A nanobody against the GTP-binding protein EngB

The target was the probable GTP-binding protein EngB from Cytophaga hutchinsonii: MKMNAKFISSYDDYQKCPEITKPEYAFIGRSNVGKSSLINSLTGVKNLAMTSSKPGKTQLINLFTIEETWILADLPGYGFAKASQSSRIKWGRMVHDYLKNRTNLTTVFLLVDSRHEPMKSDLEQITWLASNGIPFSLIFTKIDKQSLTQTNKILASWTKVLSENWEELPKMFLTSSESGKGTEELLTYIDEINKQIAN

The starting design was a nanobody (VHH): QVQLQESGGGLVQAGGSLRLSCAASGSIFFIKEMGWYRQAPGKEREFVAGIDSFLSTDYADSVKGRFTISRDNDTVYLQMNSLKPEDTAVYYCAAEQLRMRRGPSLKTYWGQGTQVTVSS

All structures described here were computed, and each binding outcome is a prediction drawn from them rather than a measurement. Residues are numbered sequentially along each chain, not by an antibody scheme.

The starting design set all three binding loops against a largely helical surface. In CDR1, Phe29 and Phe30 lay on target Leu123 and Val161, with Phe30 also reaching Leu162, Asn165 and Trp166, while Lys32 met target Ser131. In CDR2, Ser53 rested on target Glu124, Phe54 sat among target Trp91, His96, Glu124, Gln125 and Trp128, and Leu55 covered target Gln85 and Ile89. CDR3 ran past target Asn165 and the loop beyond it, held by backbone hydrogen bonds from Leu98 and Met100. Framework Asp74 formed a salt bridge with target Lys120. This design served as the first lead.

1. With arginine in place of Gln97 and valine in place of Leu98, both in CDR3, the design was predicted to bind much more weakly. Gln97 had only grazed target Asn165, whereas arginine hydrogen-bonded to it and formed a salt bridge with Glu164. The shorter valine kept target Thr127 but lost Ser131 and the backbone hydrogen bond to Asn165, and binder Arg101 let go of the target's Glu164 backbone. The new polar contacts apparently did not repay these losses, although neither swap was tested alone.

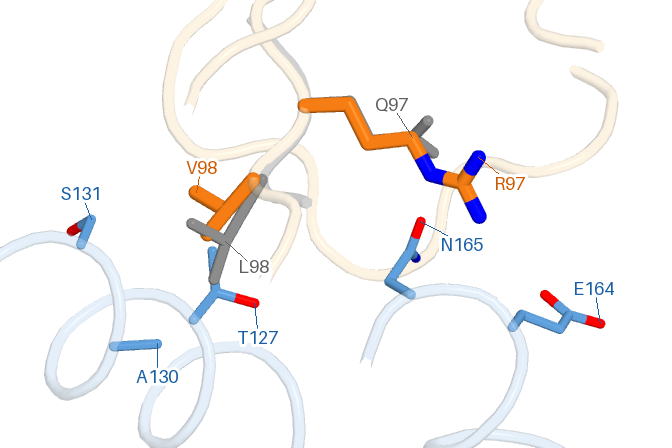
Arginine in place of Gln97 and valine in place of Leu98, with old side chains gray, new ones orange, and target residues including Thr127, Glu164 and Asn165 blue. In every panel, a dashed line is a polar contact in that particular model; the description keeps to bonds found in a majority of the models.

2. Glycine in place of Arg102 in CDR3 was computed to be favorable, and this design became the current lead. Both residues made only glancing contact with target Glu167, and binder Arg101 lost its hydrogen bond to the backbone of target Glu164. The contacts do not explain the gain, though glycine may have let the loop turn with less strain.

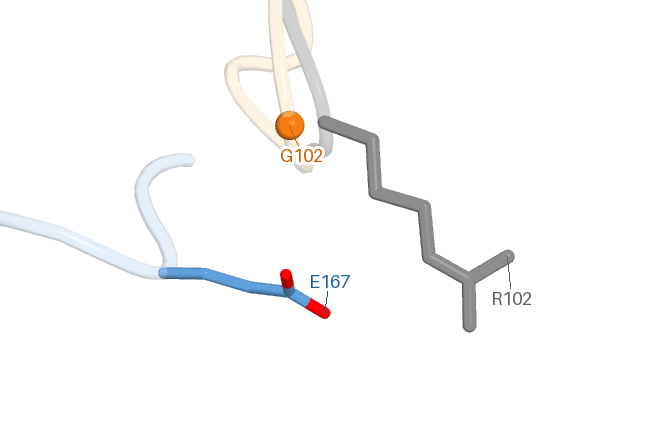
Glycine in place of Arg102, beside target Glu167.

3. Proline in place of Phe54 in CDR2 had a strongly negative predicted effect. The phenyl ring had occupied the site lined by target Trp91, His96 and Trp128, while proline found no lasting contact. The salt bridge from binder Asp74 to target Lys120 also disappeared. Loss of buried aromatic surface is the simplest explanation, and proline's restricted backbone may have added to the cost.

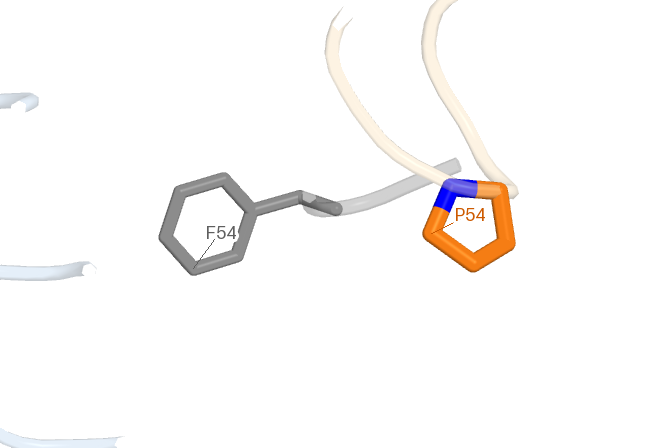
Proline in place of Phe54, with the old binder laid onto the new pose and no target residue near enough to draw.

4. A CDR1 design with tyrosine in place of Phe30 and arginine in place of Lys32 was computed to be highly unfavorable. Tyrosine stayed on target Asn165 and Trp166 and hydrogen-bonded to the Val161 backbone, but gave up the packing against Leu123, Val161 and Leu162. Arginine merely skimmed target Thr127 and Ser131. CDR3 contacts shifted too: Arg101 gained hydrogen bonds, while Met100 lost its backbone bond to target Glu167. A hydroxyl may suit this nonpolar patch poorly, but the two swaps cannot be separated.

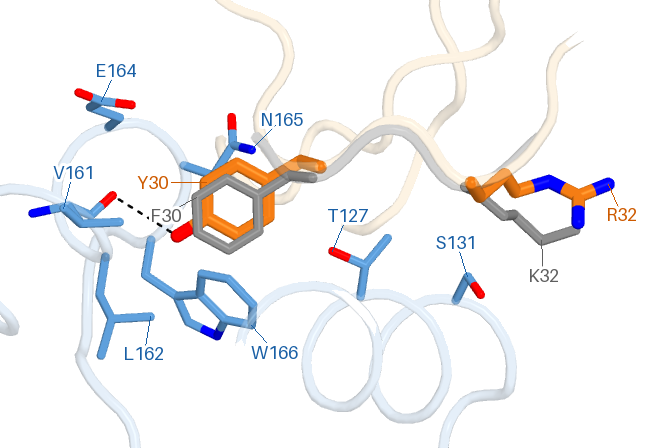
Tyrosine in place of Phe30 and arginine in place of Lys32, with target residues including Ser131, Val161, Asn165 and Trp166.

5. With asparagine in place of Gln97, the nanobody was predicted to bind more weakly. In the current lead this CDR3 glutamine hydrogen-bonded to target Asn165. Asparagine, which carries the same amide on a chain one carbon shorter, hardly reached that residue. Binder Arg101 regained its bond to the backbone of target Glu164, but this seemingly did not make up for the lost reach.

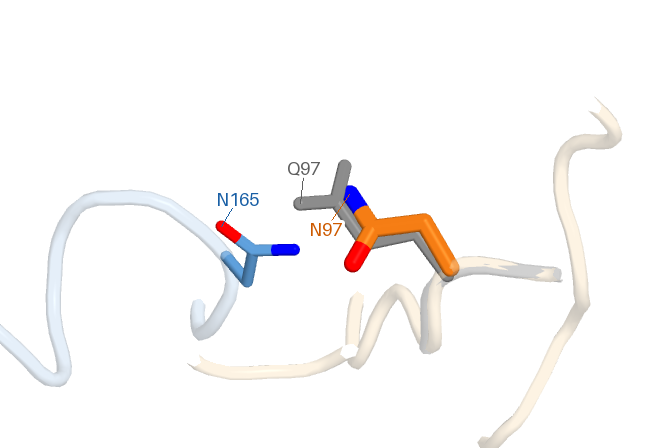
Asparagine in place of Gln97, near target Asn165.

6. Histidine in place of Ile31 in CDR1, together with valine in place of Phe54 in CDR2, had a large negative predicted effect. The design could not be placed reliably on the target, so its contacts are unknown. Ile31 had only brushed target Thr127, whereas Phe54 had been well enclosed. That makes the missing ring the likelier cause, without clearing the histidine.

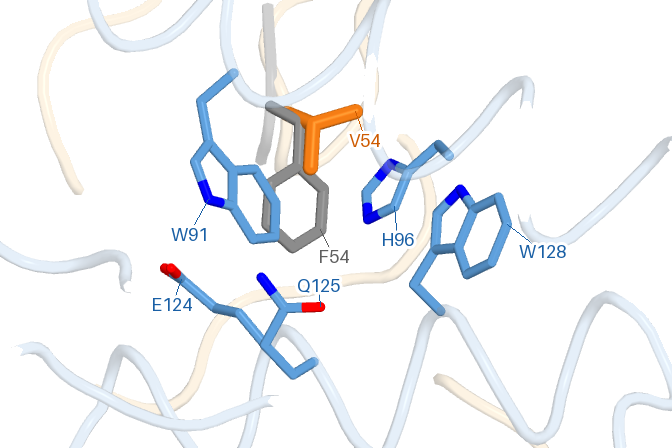
Valine in place of Phe54, with the variant laid onto the earlier design's pose among target Trp91, His96, Glu124, Gln125 and Trp128.

7. Much weaker binding was predicted for glycine in place of Leu55 in CDR2 combined with valine in place of Leu98 in CDR3. Glycine had no side chain to lay on target Gln85 and Ile89, and valine again held only target Thr127. Binder Phe54 also parted from target Trp91, and binder Arg99 from target Asn165. Both swaps removed nonpolar surface, and either could have contributed.

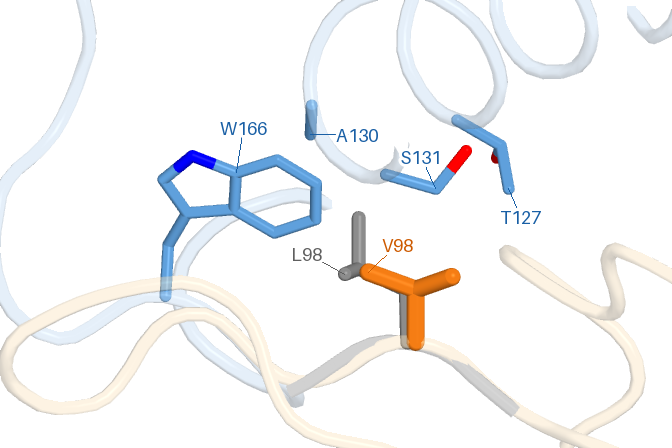
Valine in place of Leu98, with target Thr127, Ala130, Ser131 and Trp166.

8. Phenylalanine in place of Leu55 left predicted binding essentially unchanged, and the current lead was retained. The ring kept leucine's contacts with target Gln85 and Ile89 and extended to Arg88. This helical patch seemed to accept either an aliphatic or an aromatic side chain, and the added contact brought no evident benefit.

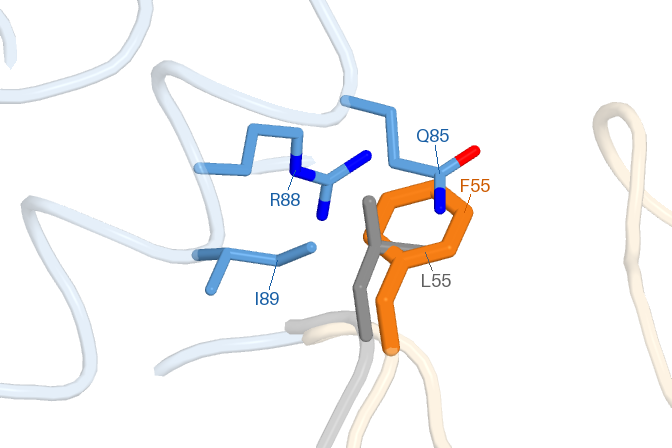
Phenylalanine in place of Leu55, against target Gln85, Arg88 and Ile89.

9. Histidine in place of Phe54 was computed to be strongly unfavorable. The imidazole remained against target His96, Glu124 and Trp128 but no longer met Trp91 or Gln125. A flat ring alone was apparently insufficient at this tryptophan-lined site, which seemed to favor the larger, less polar phenyl group.

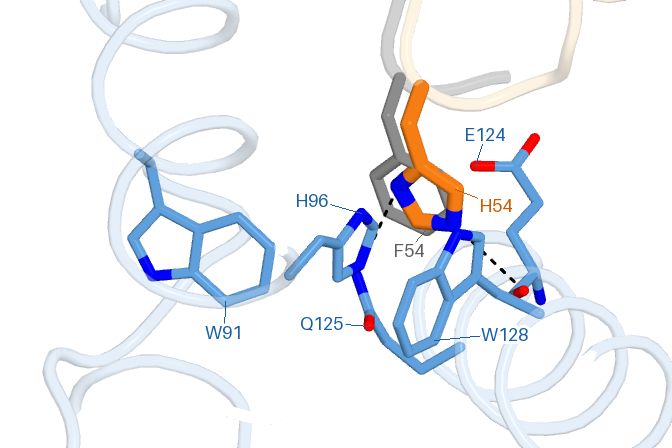
Histidine in place of Phe54, among target Trp91, His96, Glu124, Gln125 and Trp128.

10. The design carrying serine in place of Phe54 and threonine in place of Leu55 was predicted to bind far more weakly. Neither small hydroxyl side chain kept a stable contact, so CDR2 gave up both the target's Trp128 site and its Ile89 patch. Binder Arg101 also came away from target Glu167. These residues were probably too short and too polar to replace the hydrophobic pair.

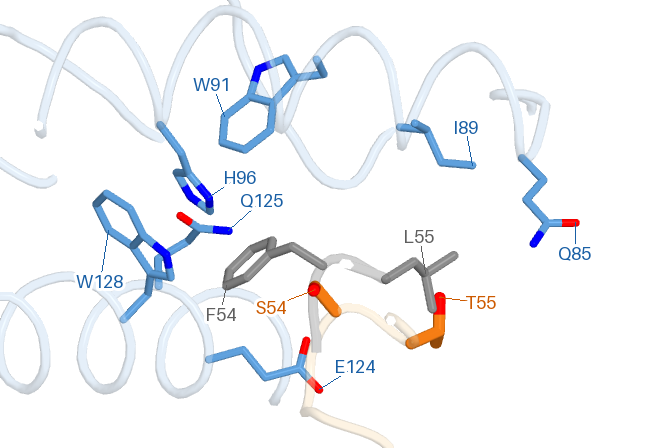
Serine in place of Phe54 and threonine in place of Leu55, with target residues including Gln85, Ile89, Trp91 and Trp128.

11. For glutamate in place of Ser53 in CDR2, the predicted effect was sharply negative. The new side chain still lay against target Glu124, bringing two acidic residues together. Its neighbors suffered, as binder Phe54 lost target Trp91 and binder Leu55 lost target Gln85 and Ile89. Fresh contacts elsewhere, including a hydrogen bond from framework Asn73 to target Lys120, did not compensate. Charge repulsion, extra bulk or both may have displaced the loop.

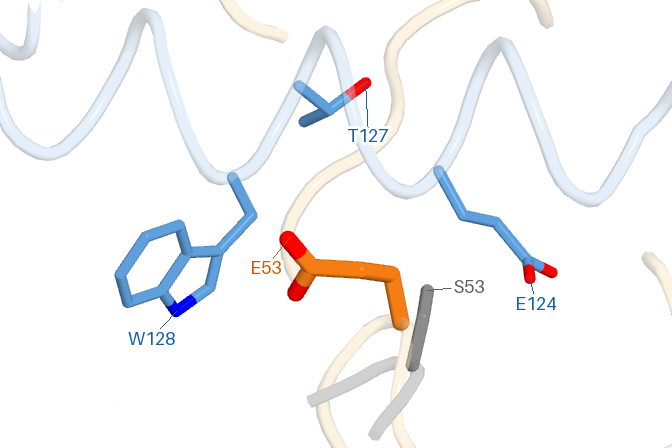
Glutamate in place of Ser53, with target Glu124, Thr127 and Trp128.

12. With tyrosine in place of Phe29 in CDR1 and alanine in place of Ser53 in CDR2, the design was predicted to bind more tightly and became the current lead. Tyrosine lay on target Leu123 and Val161, and alanine on target Glu124, just as their predecessors had. The only added contact was between binder Leu98 and target Ala130. Such similar contacts leave the gain largely unexplained, and neither swap can take the credit alone.

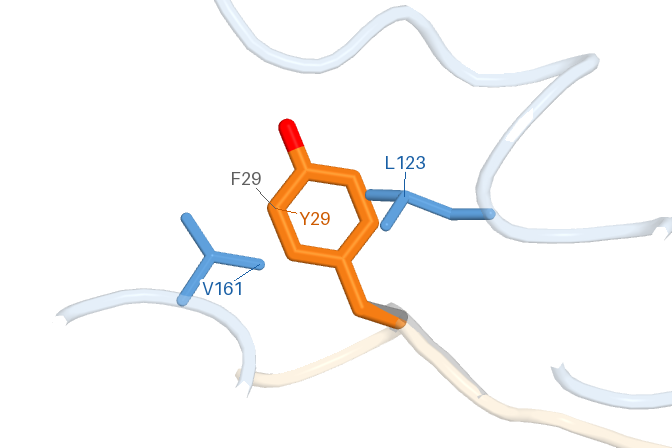
Tyrosine in place of Phe29, against target Leu123 and Val161.

13. Leucine in place of Met100 in CDR3 was computed to be very unfavorable. The backbone hydrogen bonds to target Asn165 and Glu167 survived, as did contact with Trp166, but the side chain no longer reached Ala130. Binder Leu98 gained contact with target Trp166 while losing its backbone bond to Asn165. Methionine's longer, unbranched chain probably fitted this space in a way that a branched one could not.

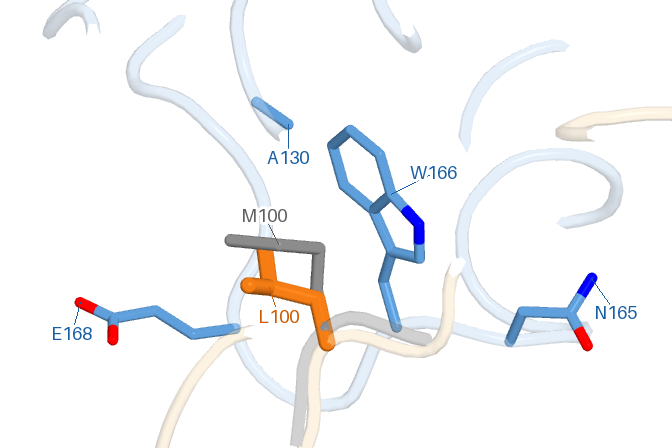
Leucine in place of Met100, with target Ala130, Asn165, Trp166 and Glu168.

14. Arginine in place of Phe54 and aspartate in place of Leu55 gave a design predicted to bind much more weakly. Arginine lay against target Gly92 and His96 and hydrogen-bonded to the latter, but abandoned the rest of the phenyl ring's site, including both tryptophans. Aspartate found no steady partner. Target Lys120 lost its salbridge partner, binder Asp74, and now had the like charge of binder Arg71 nearby. Charged groups appeared to be poor substitutes for nonpolar packing here.

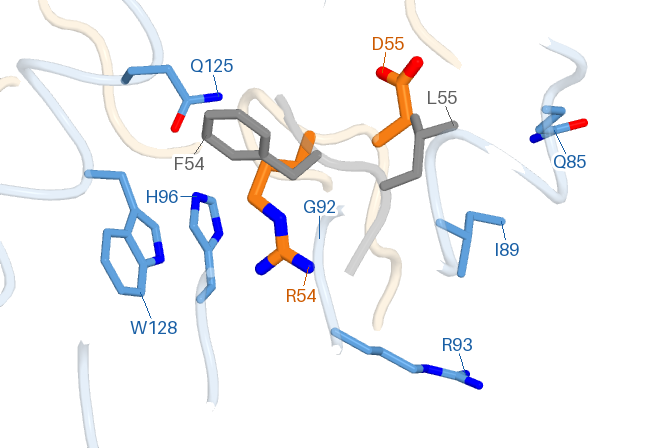
Arginine in place of Phe54 and aspartate in place of Leu55, with target residues including Ile89, Gly92, His96 and Trp128.

15. The predicted effect of proline in place of Phe30 in CDR1 and valine in place of Pro104 in CDR3 was strongly negative. No dependable model of the complex emerged. Phe30 had spanned the target's hydrophobic patch from Leu123 to Trp166, while Pro104 had scarcely met target Ala130 and Ser131. Loss of the ring is a plausible cause, though adding or removing a proline could also have reshaped either loop.

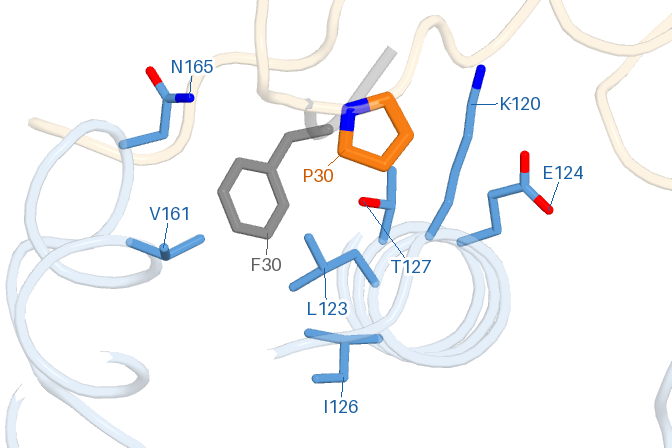
Proline in place of Phe30, with target residues including Leu123, Ile126, Val161 and Asn165.

16. Asparagine in place of Tyr29 in CDR1, paired with phenylalanine in place of Leu55 in CDR2, had a positive predicted effect, making this design the current lead. Asparagine kept target Leu123 but not Val161, and phenylalanine covered target Gln85 and Ile89 as leucine had. Binder Leu98 lost target Ala130. These contacts do not account for the improvement. Phe55 alone had been neutral in design 8, which hints at Asn29 or the combination, but that comparison involved an earlier lead.

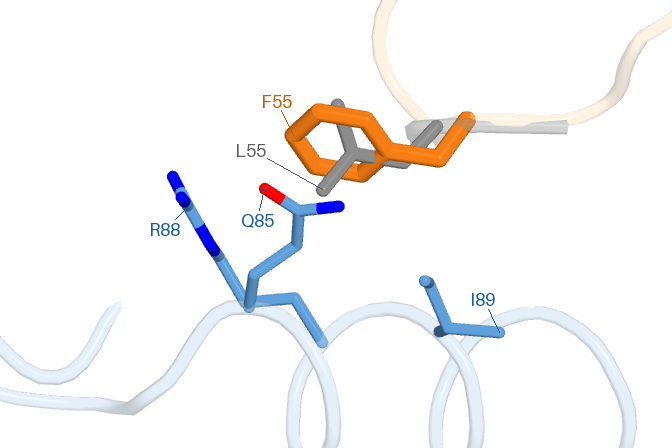
Phenylalanine in place of Leu55, beside target Gln85, Arg88 and Ile89.

17. A CDR2 design with phenylalanine in place of Ala53 and glycine in place of Phe55 was computed to be unfavorable. The ring at position 53 met only target Glu124, which alanine already touched, while glycine lost target Gln85 and Ile89. Moving the aromatic group along the loop thus seemed to surrender one patch without gaining another.

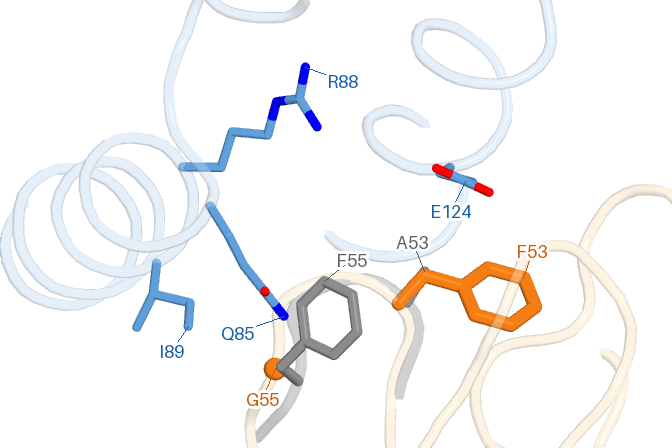
Phenylalanine in place of Ala53 and glycine in place of Phe55, with target Gln85, Arg88, Ile89 and Glu124.

18. With methionine in place of both Phe54 in CDR2 and Arg101 in CDR3, the nanobody was predicted to bind more weakly. In the current lead, Phe54 contacted target His96, Glu124, Gln125 and Trp128. Methionine kept only His96 of these and picked up Trp91. Met101 spread across target Asn165, Trp166 and Glu167, and binder Gly102 gained a backbone hydrogen bond to Glu167, but binder Arg71 drew near the like-charged target Lys120. The missing ring may have outweighed the added CDR3 contacts, although the swaps were not tested separately.

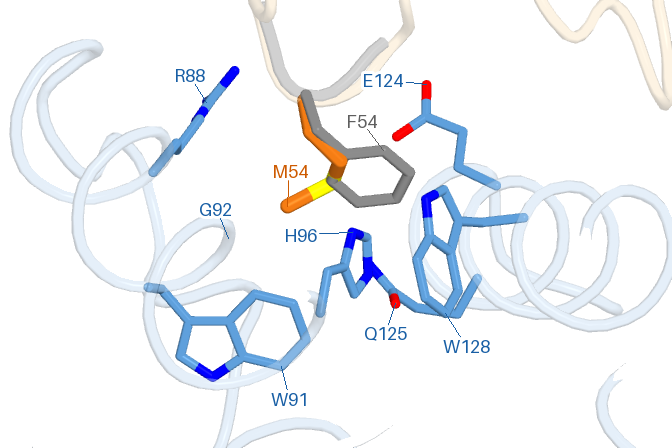
Methionine in place of Phe54, among target residues including Trp91, His96, Glu124 and Trp128.

The best design overall was design 16: QVQLQESGGGLVQAGGSLRLSCAASGSINFIKEMGWYRQAPGKEREFVAGIDAFFSTDYADSVKGRFTISRDNDTVYLQMNSLKPEDTAVYYCAAEQLRMRGGPSLKTYWGQGTQVTVSS

It carried asparagine in place of Phe29, alanine in place of Ser53, phenylalanine in place of Leu55 and glycine in place of Arg102. Its interface was modeled with confidence, and it was predicted to bind far more tightly than the starting design.

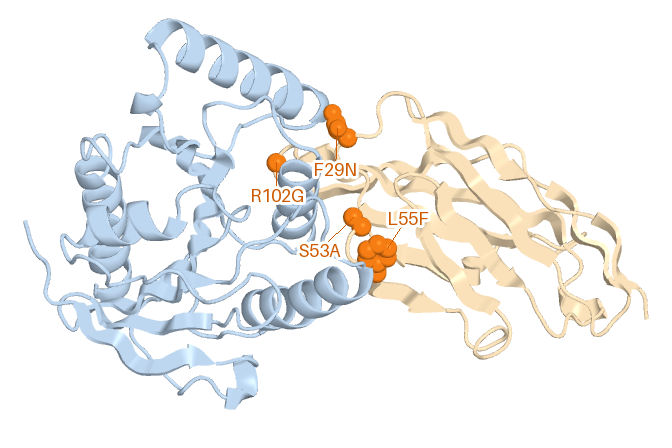
The whole final complex, with the target pale blue, the binder pale orange and the side chains that differ from the start as orange spheres.

Against this target, the predictions favor a hydrophobic anchor in each binder loop. The best supported is Phe54, beside target His96 and Trp128, since every design that replaced it fell behind. Met100 suits the space by target Ala130 and Trp166 better than leucine, while its backbone pairs with target Asn165 and Glu167. Phe30, on the target's Leu123 and Val161 patch, and Leu98, on target Thr127 and Ser131, also appear worth keeping, although they were changed only alongside other residues.

Around these anchors, the predictions favor leucine or phenylalanine at binder position 55, a small uncharged residue at 53, glutamine at 97 and glycine at 102. Position 29 need not be aromatic. They disfavor an acidic residue at 53 next to target Glu124, small or charged replacements for the hydrophobic pair at 54 and 55, and new hydrogen bonds or salt bridges gained at the expense of existing nonpolar packing.